The target was a bacterial HTH MerR-type domain-containing protein, or possibly one domain of it: MRSQKREFTIGALSKYSGVNIETIRYYEKIKVMPSPPRSEGGYRLYNDSHRRRLSFIRRSRELGFSLEEIRGLLTLVDDKSYTCAQVENITVNHLNTTRRKIADLQKLEAVLDGMVSKCHGEHVPDCPVIDALSL

The starting design was a minibinder of 83 residues: GESEEKRRLRRLLRRMSADIERFNAEYREYLGEAYSAFLDFMNIYRDVMGDPNASLRTLETLVEYADRVMAHMQRSAAEALAQ

Structure prediction before any mutation:
Amino acid sequence: MRSQKREFTIGALSKYSGVNIETIRYYEKIKVMPSPPRSEGGYRLYNDSHRRRLSFIRRSRELGFSLEEIRGLLTLVDDKSYTCAQVENITVNHLNTTRRKIADLQKLEAVLDGMVSKCHGEHVPDCPVIDALSL
Amino acid sequence: GESEEKRRLRRLLRRMSADIERFNAEYREYLGEAYSAFLDFMNIYRDVMGDPNASLRTLETLVEYADRVMAHMQRSAAEALAQ
């Protein structure tokens, strides 16, 4: 039975992860991704551990975590002595940021809803939508 | 607060980002796979530039990244237009 574990070129890693090659290079440069070993031909060889780490970074970015928050999480995981409380502390900071964004969007929703409700085809300058946006 | 060098790099990055956004707006249909590089860069750019505590090295590294992303987009668009 053939092994499922294998090494990846950067192009293959990019395809499997959905992360662009230049972004993978950037992550290595800022050290959130470890530098992979080199083949005898000198090109980078990534393993499944690199793939899983890149997937974690990508998914965390999709959830809105900053790279510094992700670095904090990865440092804890790499130490192998982390606690749920330490991970929770980083996550709570992100939750607070997310809650602020939701509140701002709710304010915007209310403003737009009010403008739409009051706009009855009136001419400029008497259009309440234009008036509200001009303030 | 920031050093003069950090302020210079932030001004450069704003220009580079504007150029990247302008190139995307003009050549979007020709970017192919380079469009993912554009999206990734803009996401990371906003994160780094939104952090007032970003280090000088972080800003320098972002300049290098921006340069590579623009080159990638330009190559992809030139290749698509040559068909």
């Amino acid at each position: 039975m053939r092994s499922q574990k294998r090494e990846f070129t950067i192009g293959a890693l990019s395809k499997y992860s959905g992360v662009n090659i230049e972004t993978i290079r950037y992550y290595e440069k800022i050290k959130v991704m470890p530098s992979p070993p080199r083949s005898e031909g000198g090109y980078r060889l990534y393993n499944d551990s690199h793939r899983r780490r890149l997937s974690f970074i990508r998914r965390s970015r999709e959830l809105g975590f900053s790279l510094e928050e992700i670095r904090g999480l990865l440092t804890l995981v790499d130490d192998k002595s982390y606690t749920c409380a330490q991970v929770e502390n980083i996550t709570v900071n992100h939750l607070n940021t997310t809650r602020r964004k939701i509140a701002d969007l709710q304010k915007l929703e209310a403003v737009l809803d009010g403008m739409v409700s009051k706009c009855h085809g009136e001419h400029v300058p008497d259009c309440p939508v234009i008036d509200a946006l001009s303030l | 607060g920031e050093s003069e060098e950090k302020r210079r790099l932030r001004r450069l990055l704003r220009r580079m980002s504007a150029d990247i956004e302008r190139f995307n707006a003009e050549y979007r249909e020709y970017l192919g796979e380079a469009y993912s590089a554009f999206l990734d860069f803009m996401n990371i750019y906003r994160d780094v530039m939104g952090d007032p505590n970003a280090s000088l090295r972080t800003l320098e590294t972002l300049v290098e990244y921006a340069d590579r992303v623009m080159a990638h987009m330009q190559r992809s668009a030139a290749e698509a237009l040559a068909q």

The site ran from a target loop carrying Val19 and Asn20 along a helix presenting Glu22, Thr23, Arg25, Tyr26, Tyr27, Lys29 and Ile30. Beside it lay a patch that included the target's Arg61, Ser66, Leu67, Glu68 and Arg71. The binder met this mix of polar and hydrophobic surface mainly with its second and third helices. All structures and outcomes described here were computed rather than measured.

Round 1 changed Ile44 to Lys in the binder's second helix and was predicted to weaken binding greatly. The isoleucine had rested against the target's Tyr26, Tyr27 and Leu67, whereas the lysine variant could not be placed reliably on the target. A charged amine is costly to remove from water, which probably made it a poor match for this hydrophobic patch.

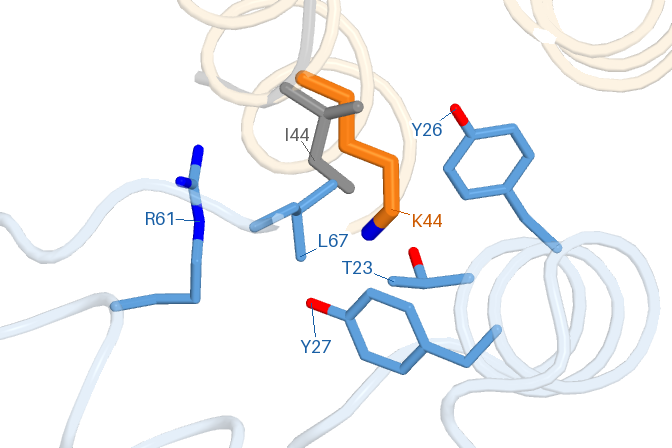
Ile44 to Lys, laid onto the earlier design's pose, with the old side chain in gray, the new one in orange and target residues, including Tyr26, Tyr27 and Leu67, in blue. Only one of the repeated predictions is pictured each time, with dashes for its possible hydrogen bonds; the discussion ignores those that don't recur across predictions.

In round 2, Glu33 to Asp, also in the second helix, was predicted to be neutral. Both acids only grazed the target's Asn20, so shortening the side chain apparently put little at stake. The starting sequence remained the working design, the best so far and the base for each new variant.

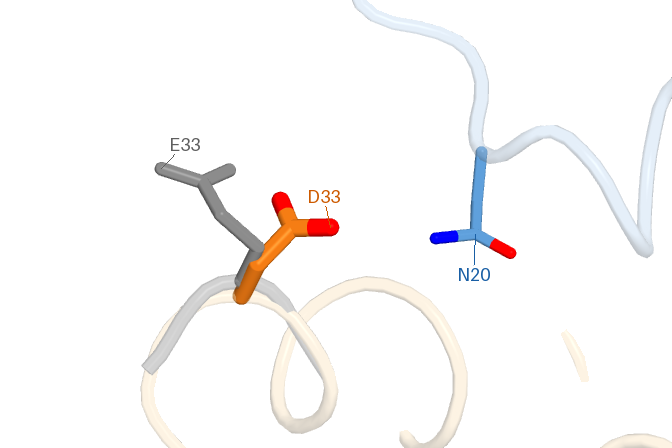
Glu33 to Asp, near the target's Asn20.

Round 3 paired Tyr65 to Pro with Arg68 to Lys in the third helix, and came out far behind in the prediction. Tyr65 had covered the target's Glu22, Thr23 and Tyr26 and hydrogen-bonded to Thr23, while Arg68 had formed a salt bridge with Glu22. The variant had no dependable binding pose. Lysine preserves the charge, but proline removes the aromatic ring and tends to break helices, making it the likelier cause, although the two were not separated.

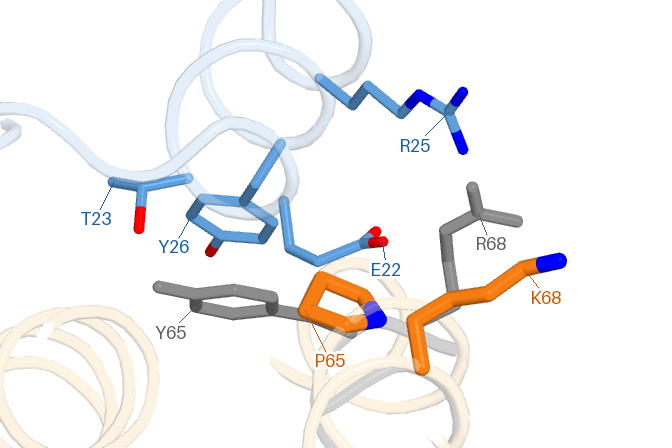
Tyr65 to Pro and Arg68 to Lys, laid onto the earlier pose beside the target's Glu22, Thr23, Arg25 and Tyr26.

With Ile44 to Phe in round 4, the design was much less likely to bind, by the model. The packing against the target's Tyr26, Tyr27 and Leu67 gave way to an uncertain placement. Hydrophobicity alone was evidently not enough, and the space there may have suited a compact, branched side chain better than a broad ring or a long lysine.

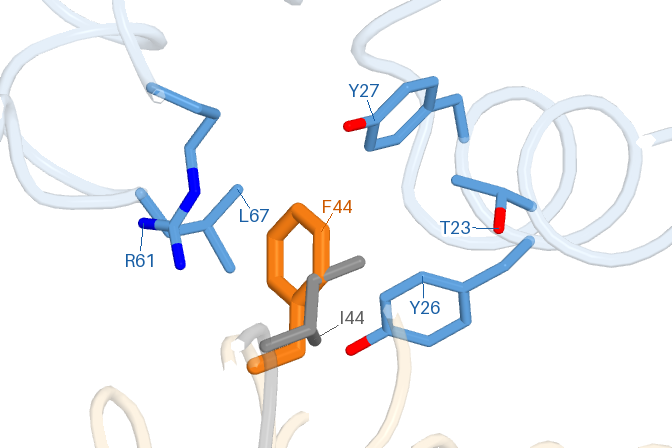
Ile44 to Phe, among the target's Tyr26, Tyr27, Arg61 and Leu67.

Round 5 combined Asp40 to Gln and Asp47 to Trp in the second helix, a pair predicted to be strongly deleterious. Asp40 had hydrogen-bonded to the target's Thr23 and Asn20 backbone. Asp47 had made a salt bridge with the target's Arg61 and a hydrogen bond to its Leu67 backbone. No convincing complex emerged without them. Either lost acid, or the bulk of tryptophan, could have been responsible.

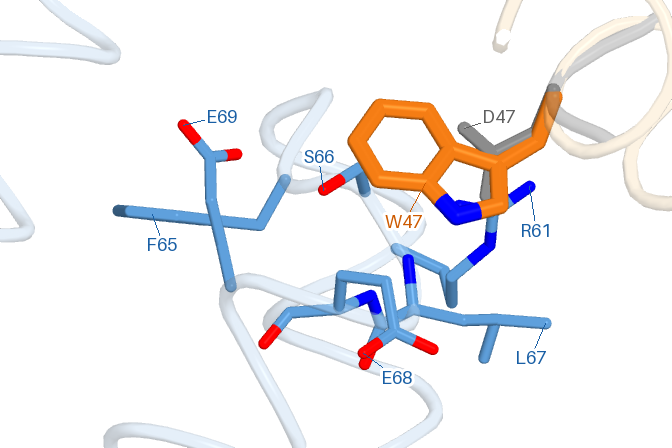
Asp47 to Trp, laid onto the earlier pose near the target's Arg61, Ser66 and Leu67.

Asp40 to Glu, in round 6, was predicted to strengthen binding. One methylene longer, the glutamate kept the hydrogen bonds to the target's Thr23 and Asn20 backbone, added one to the Asn20 side chain, and lay against Val19 and Asn20. Elsewhere, the binder's Leu62 met the target's Tyr26, and its Val69 and His72 reached the target's Glu22, while its Arg68 lost the salt bridge to that residue. The gain may therefore have reflected a wider adjustment of the interface. This variant became the working design.

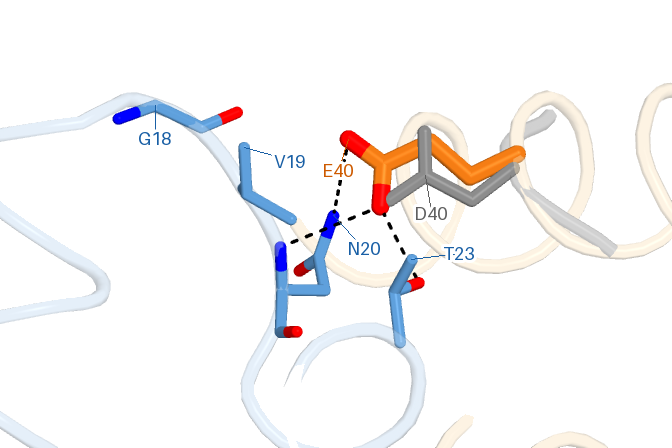
Asp40 to Glu, with the target's Gly18, Val19, Asn20 and Thr23.

Round 7 changed Arg68 to Met and came out ahead in the prediction. Without its salt bridge, the binder's arginine had been left near the positive charges of the target's Arg25 and Lys29. Methionine still leaned on the target's Glu22, so it plausibly kept the packing while relieving repulsion. The mutation was carried forward.

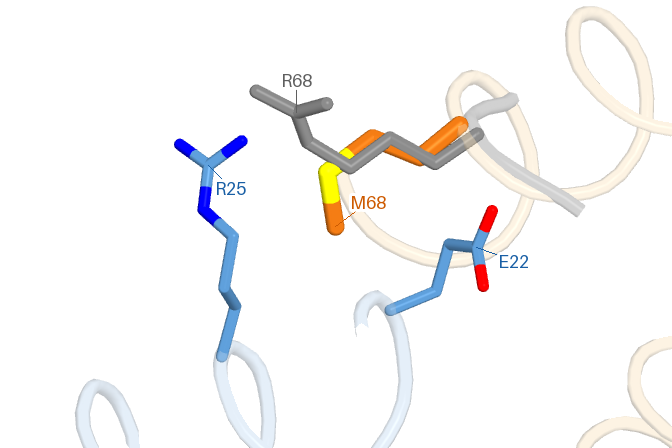
Arg68 to Met, beside the target's Glu22 and Arg25.

The round 8 variant, Tyr65 to Gln, was expected to be a much weaker binder. The tyrosine had spanned the target's Glu22, Thr23 and Tyr26, and without it the binder found no well-defined position. Glutamine suits helices and can form hydrogen bonds, which suggested that the ring itself mattered and that the loss with proline need not have come from helix disruption alone.

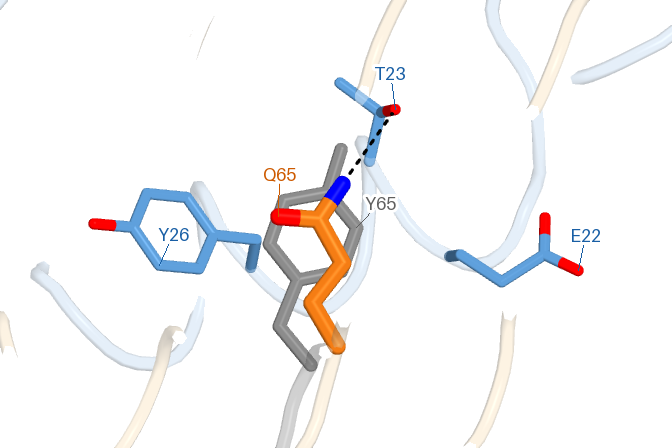
Tyr65 to Gln, with the target's Glu22, Thr23 and Tyr26.

Round 9 introduced Asn43 to Asp in the second helix and Thr61 to Gly in the third, together predicted to be beneficial. At position 43, a hydrogen bond to the target's Arg61 became a salt bridge. At position 61, glycine gave up most of the threonine's contact with the target's Tyr26, Lys29 and Ile30. The binder's Ile44 also traded contact with the target's Leu67 for Arg61. The new charge pair may have helped, as may the room left by glycine, but neither was tested alone. Both entered the working design.

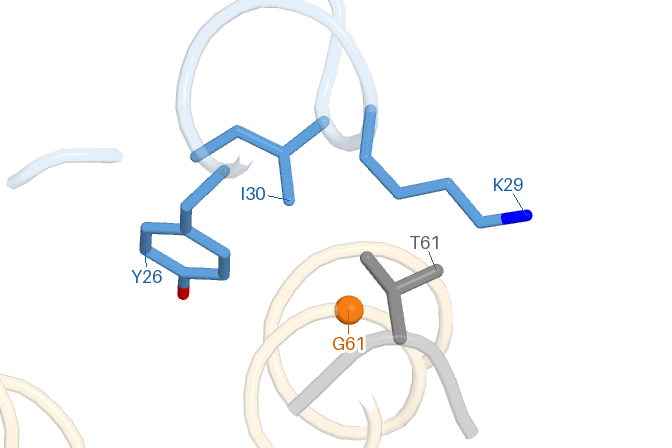
Thr61 to Gly, near the target's Tyr26, Lys29 and Ile30.

In round 10, Glu21 to Gln in the first helix left predicted binding about the same and was not kept. Neither side chain made lasting contact with the target. Some distant contacts shifted: the binder's Asp47 settled against the target's Arg61 and Ser66, and its Ser55 lost hydrogen bonding to the target's Glu68. These shifts had no obvious link to the mutation.

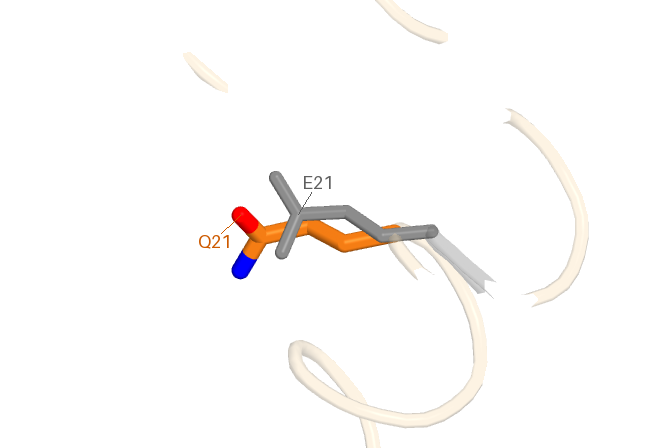
Glu21 to Gln, with no target residue close enough to be drawn.

Round 11, Thr58 to Glu in the third helix, came out level in the prediction. Threonine had hydrogen-bonded to the target's Glu68 and Arg71. Glutamate instead formed a salt bridge with Arg71 and touched the target's Ile30, while the backbone hydrogen bond to its Tyr26 persisted. The exchange seemed roughly even, showing that a new salt bridge need not bring a net gain. Thr58 stayed.

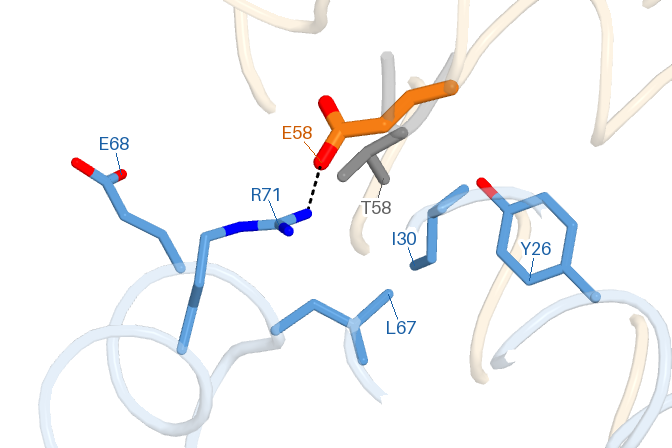
Thr58 to Glu, with the target's Tyr26, Ile30, Glu68 and Arg71.

Glu40 to Leu, in round 12, was predicted to weaken binding sharply. Leucine could not replace the glutamate's hydrogen bonds to the target's Asn20 and Thr23, and it scarcely reached those residues or Val19. The binder's Ser36 also lost its hydrogen bonds to Asn20. This corner of the site appeared to need a hydrogen-bond acceptor, which a hydrocarbon side chain cannot supply.

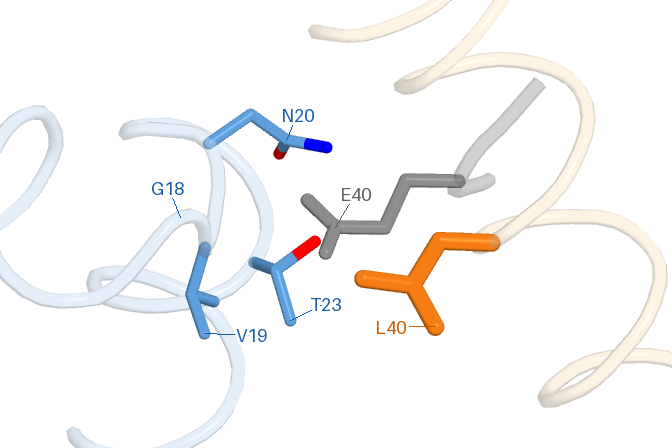
Glu40 to Leu, with the target's Val19, Asn20 and Thr23.

Round 13 changed Ser36 to Gly in the second helix, with little predicted effect on binding. The side-chain hydrogen bond to the target's Asn20 disappeared, but the one from the binder's backbone survived. The hydroxyl thus seemed dispensable, though the working design retained it.

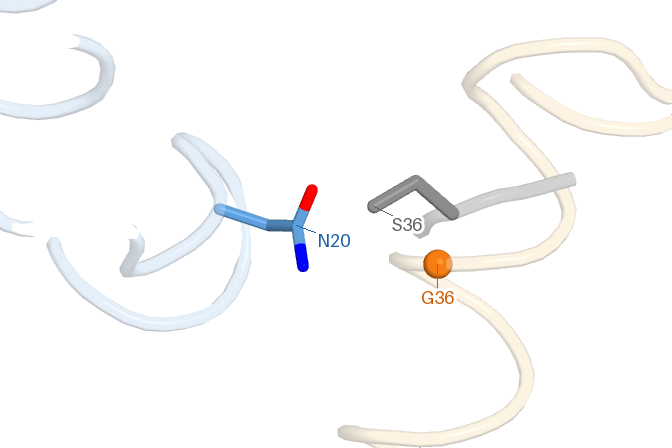
Ser36 to Gly, beside the target's Asn20.

In round 14, Ala37 to Gln in the second helix and Asn53 to Tyr in the following loop made the design far less likely to bind, by the model. Ala37 had sat against the target's Asn20, while Asn53 had only brushed the target's Glu68. The variant could not be positioned with any certainty. Crowding at the snugger position 37 was a reasonable explanation, but an effect of the tyrosine could not be excluded.

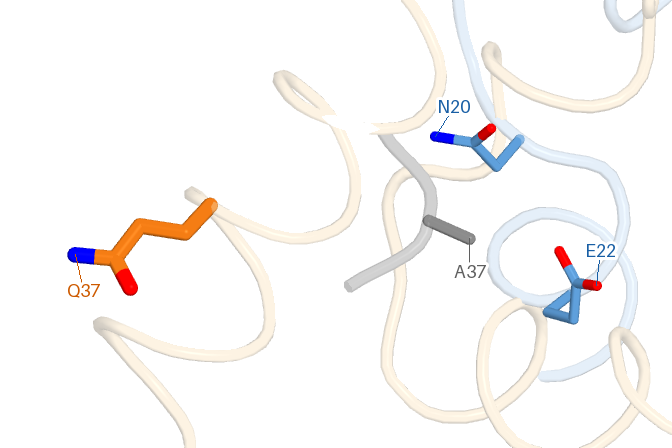
Ala37 to Gln, laid onto the earlier pose near the target's Asn20 and Glu22.

Round 15 changed Arg57 to Gln in the third helix and was predicted to be neutral. Glutamine preserved the contacts with the target's Ile30 and Lys31 and removed a positive charge near that lysine. Unlike at binder position 68, this brought no benefit, and the contacts did not explain the difference. Arg57 was retained.

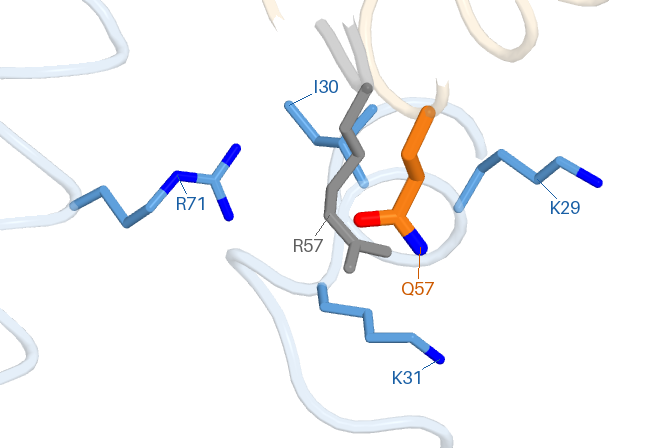
Arg57 to Gln, with the target's Lys29, Ile30, Lys31 and Arg71.

The reversal of Glu40 to Asp in round 16 was expected to bind about as well as the working design. Aspartate kept a hydrogen bond to the target's Asn20 but lost the links to its backbone, Val19 and Thr23. Meanwhile, the binder's Asp47 gained contacts with the target's Arg61, Ser66 and Leu67 backbone, perhaps in compensation. Glutamate's advantage in round 6 may have depended on the surrounding sequence, which had since changed. Glu40 stayed in place.

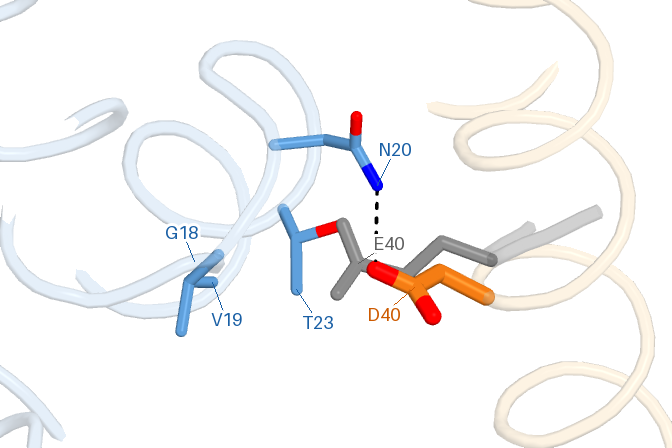
Glu40 to Asp, with the target's Val19, Asn20 and Thr23.

In round 17, Phe38 to Tyr came out neither ahead nor behind in the prediction and was set aside. Although it lay in the second helix, neither ring engaged the target steadily, so the added hydroxyl presumably had little to offer the interface.

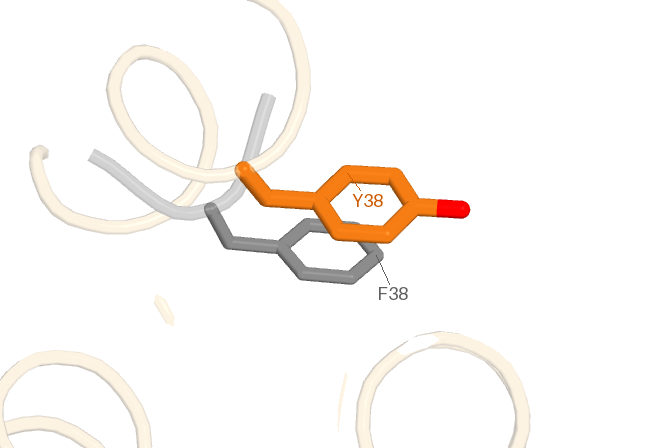
Phe38 to Tyr, with no target residue near enough to be shown.

Round 18, Leu62 to Ser in the third helix, was predicted to leave binding essentially unchanged. Leucine had rested on the target's Tyr26, and serine hydrogen-bonded to it instead. Tyrosine offers both a ring and a hydroxyl, which may be why either partner served. Leu62 was kept.

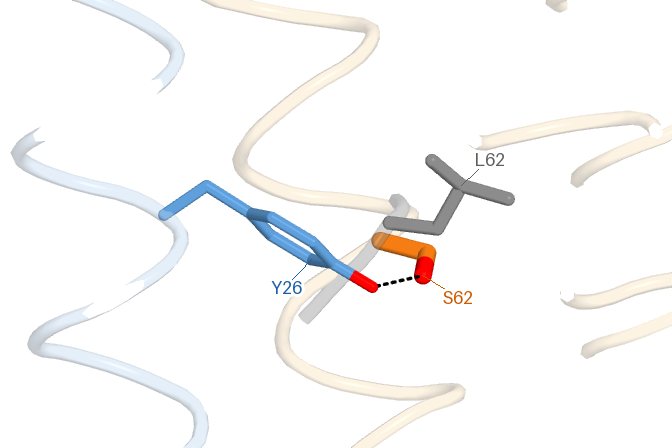
Leu62 to Ser, beside the target's Tyr26.

The best design overall was the one from round 9, carrying Asp40 to Glu, Asn43 to Asp, Thr61 to Gly and Arg68 to Met. It had a confidently modelled interface and was expected to be a much stronger binder than the starting design.

Its sequence was: GESEEKRRLRRLLRRMSADIERFNAEYREYLGEAYSAFLEFMDIYRDVMGDPNASLRTLEGLVEYADMVMAHMQRSAAEALAQ

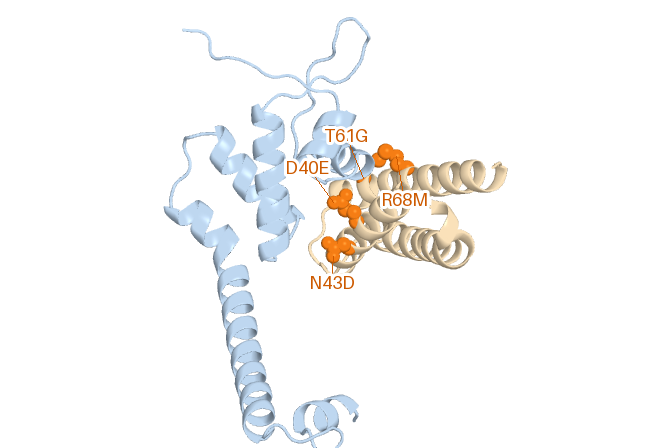
The whole final complex, with the target in pale blue, the binder in pale orange and the side chains that differ from the start as orange spheres.

Taken together, the predictions favored a binder anchored at positions 40, 44 and 65. Position 40 called for an acid facing the target's Asn20 and Thr23, with glutamate matching or exceeding aspartate. Position 44 suited a compact hydrophobic isoleucine against the target's Tyr26 and Tyr27, and position 65 a tyrosine lying across its Glu22, Thr23 and Tyr26. Around these, the favored design placed an uncharged methionine at 68 near the target's Arg25, and aspartates at 43 and 47 against its Arg61. The evidence for those aspartates, and for glycine at 61, came only from paired mutations.

Binder positions 21, 33, 36, 38, 57, 58 and 62 each tolerated the one substitution tried. The predictions argued against leucine at 40, lysine or a bulky ring at 44, and loss of the tyrosine at 65. Less directly, they also counselled against proline within the third helix and larger side chains at 37 and 47.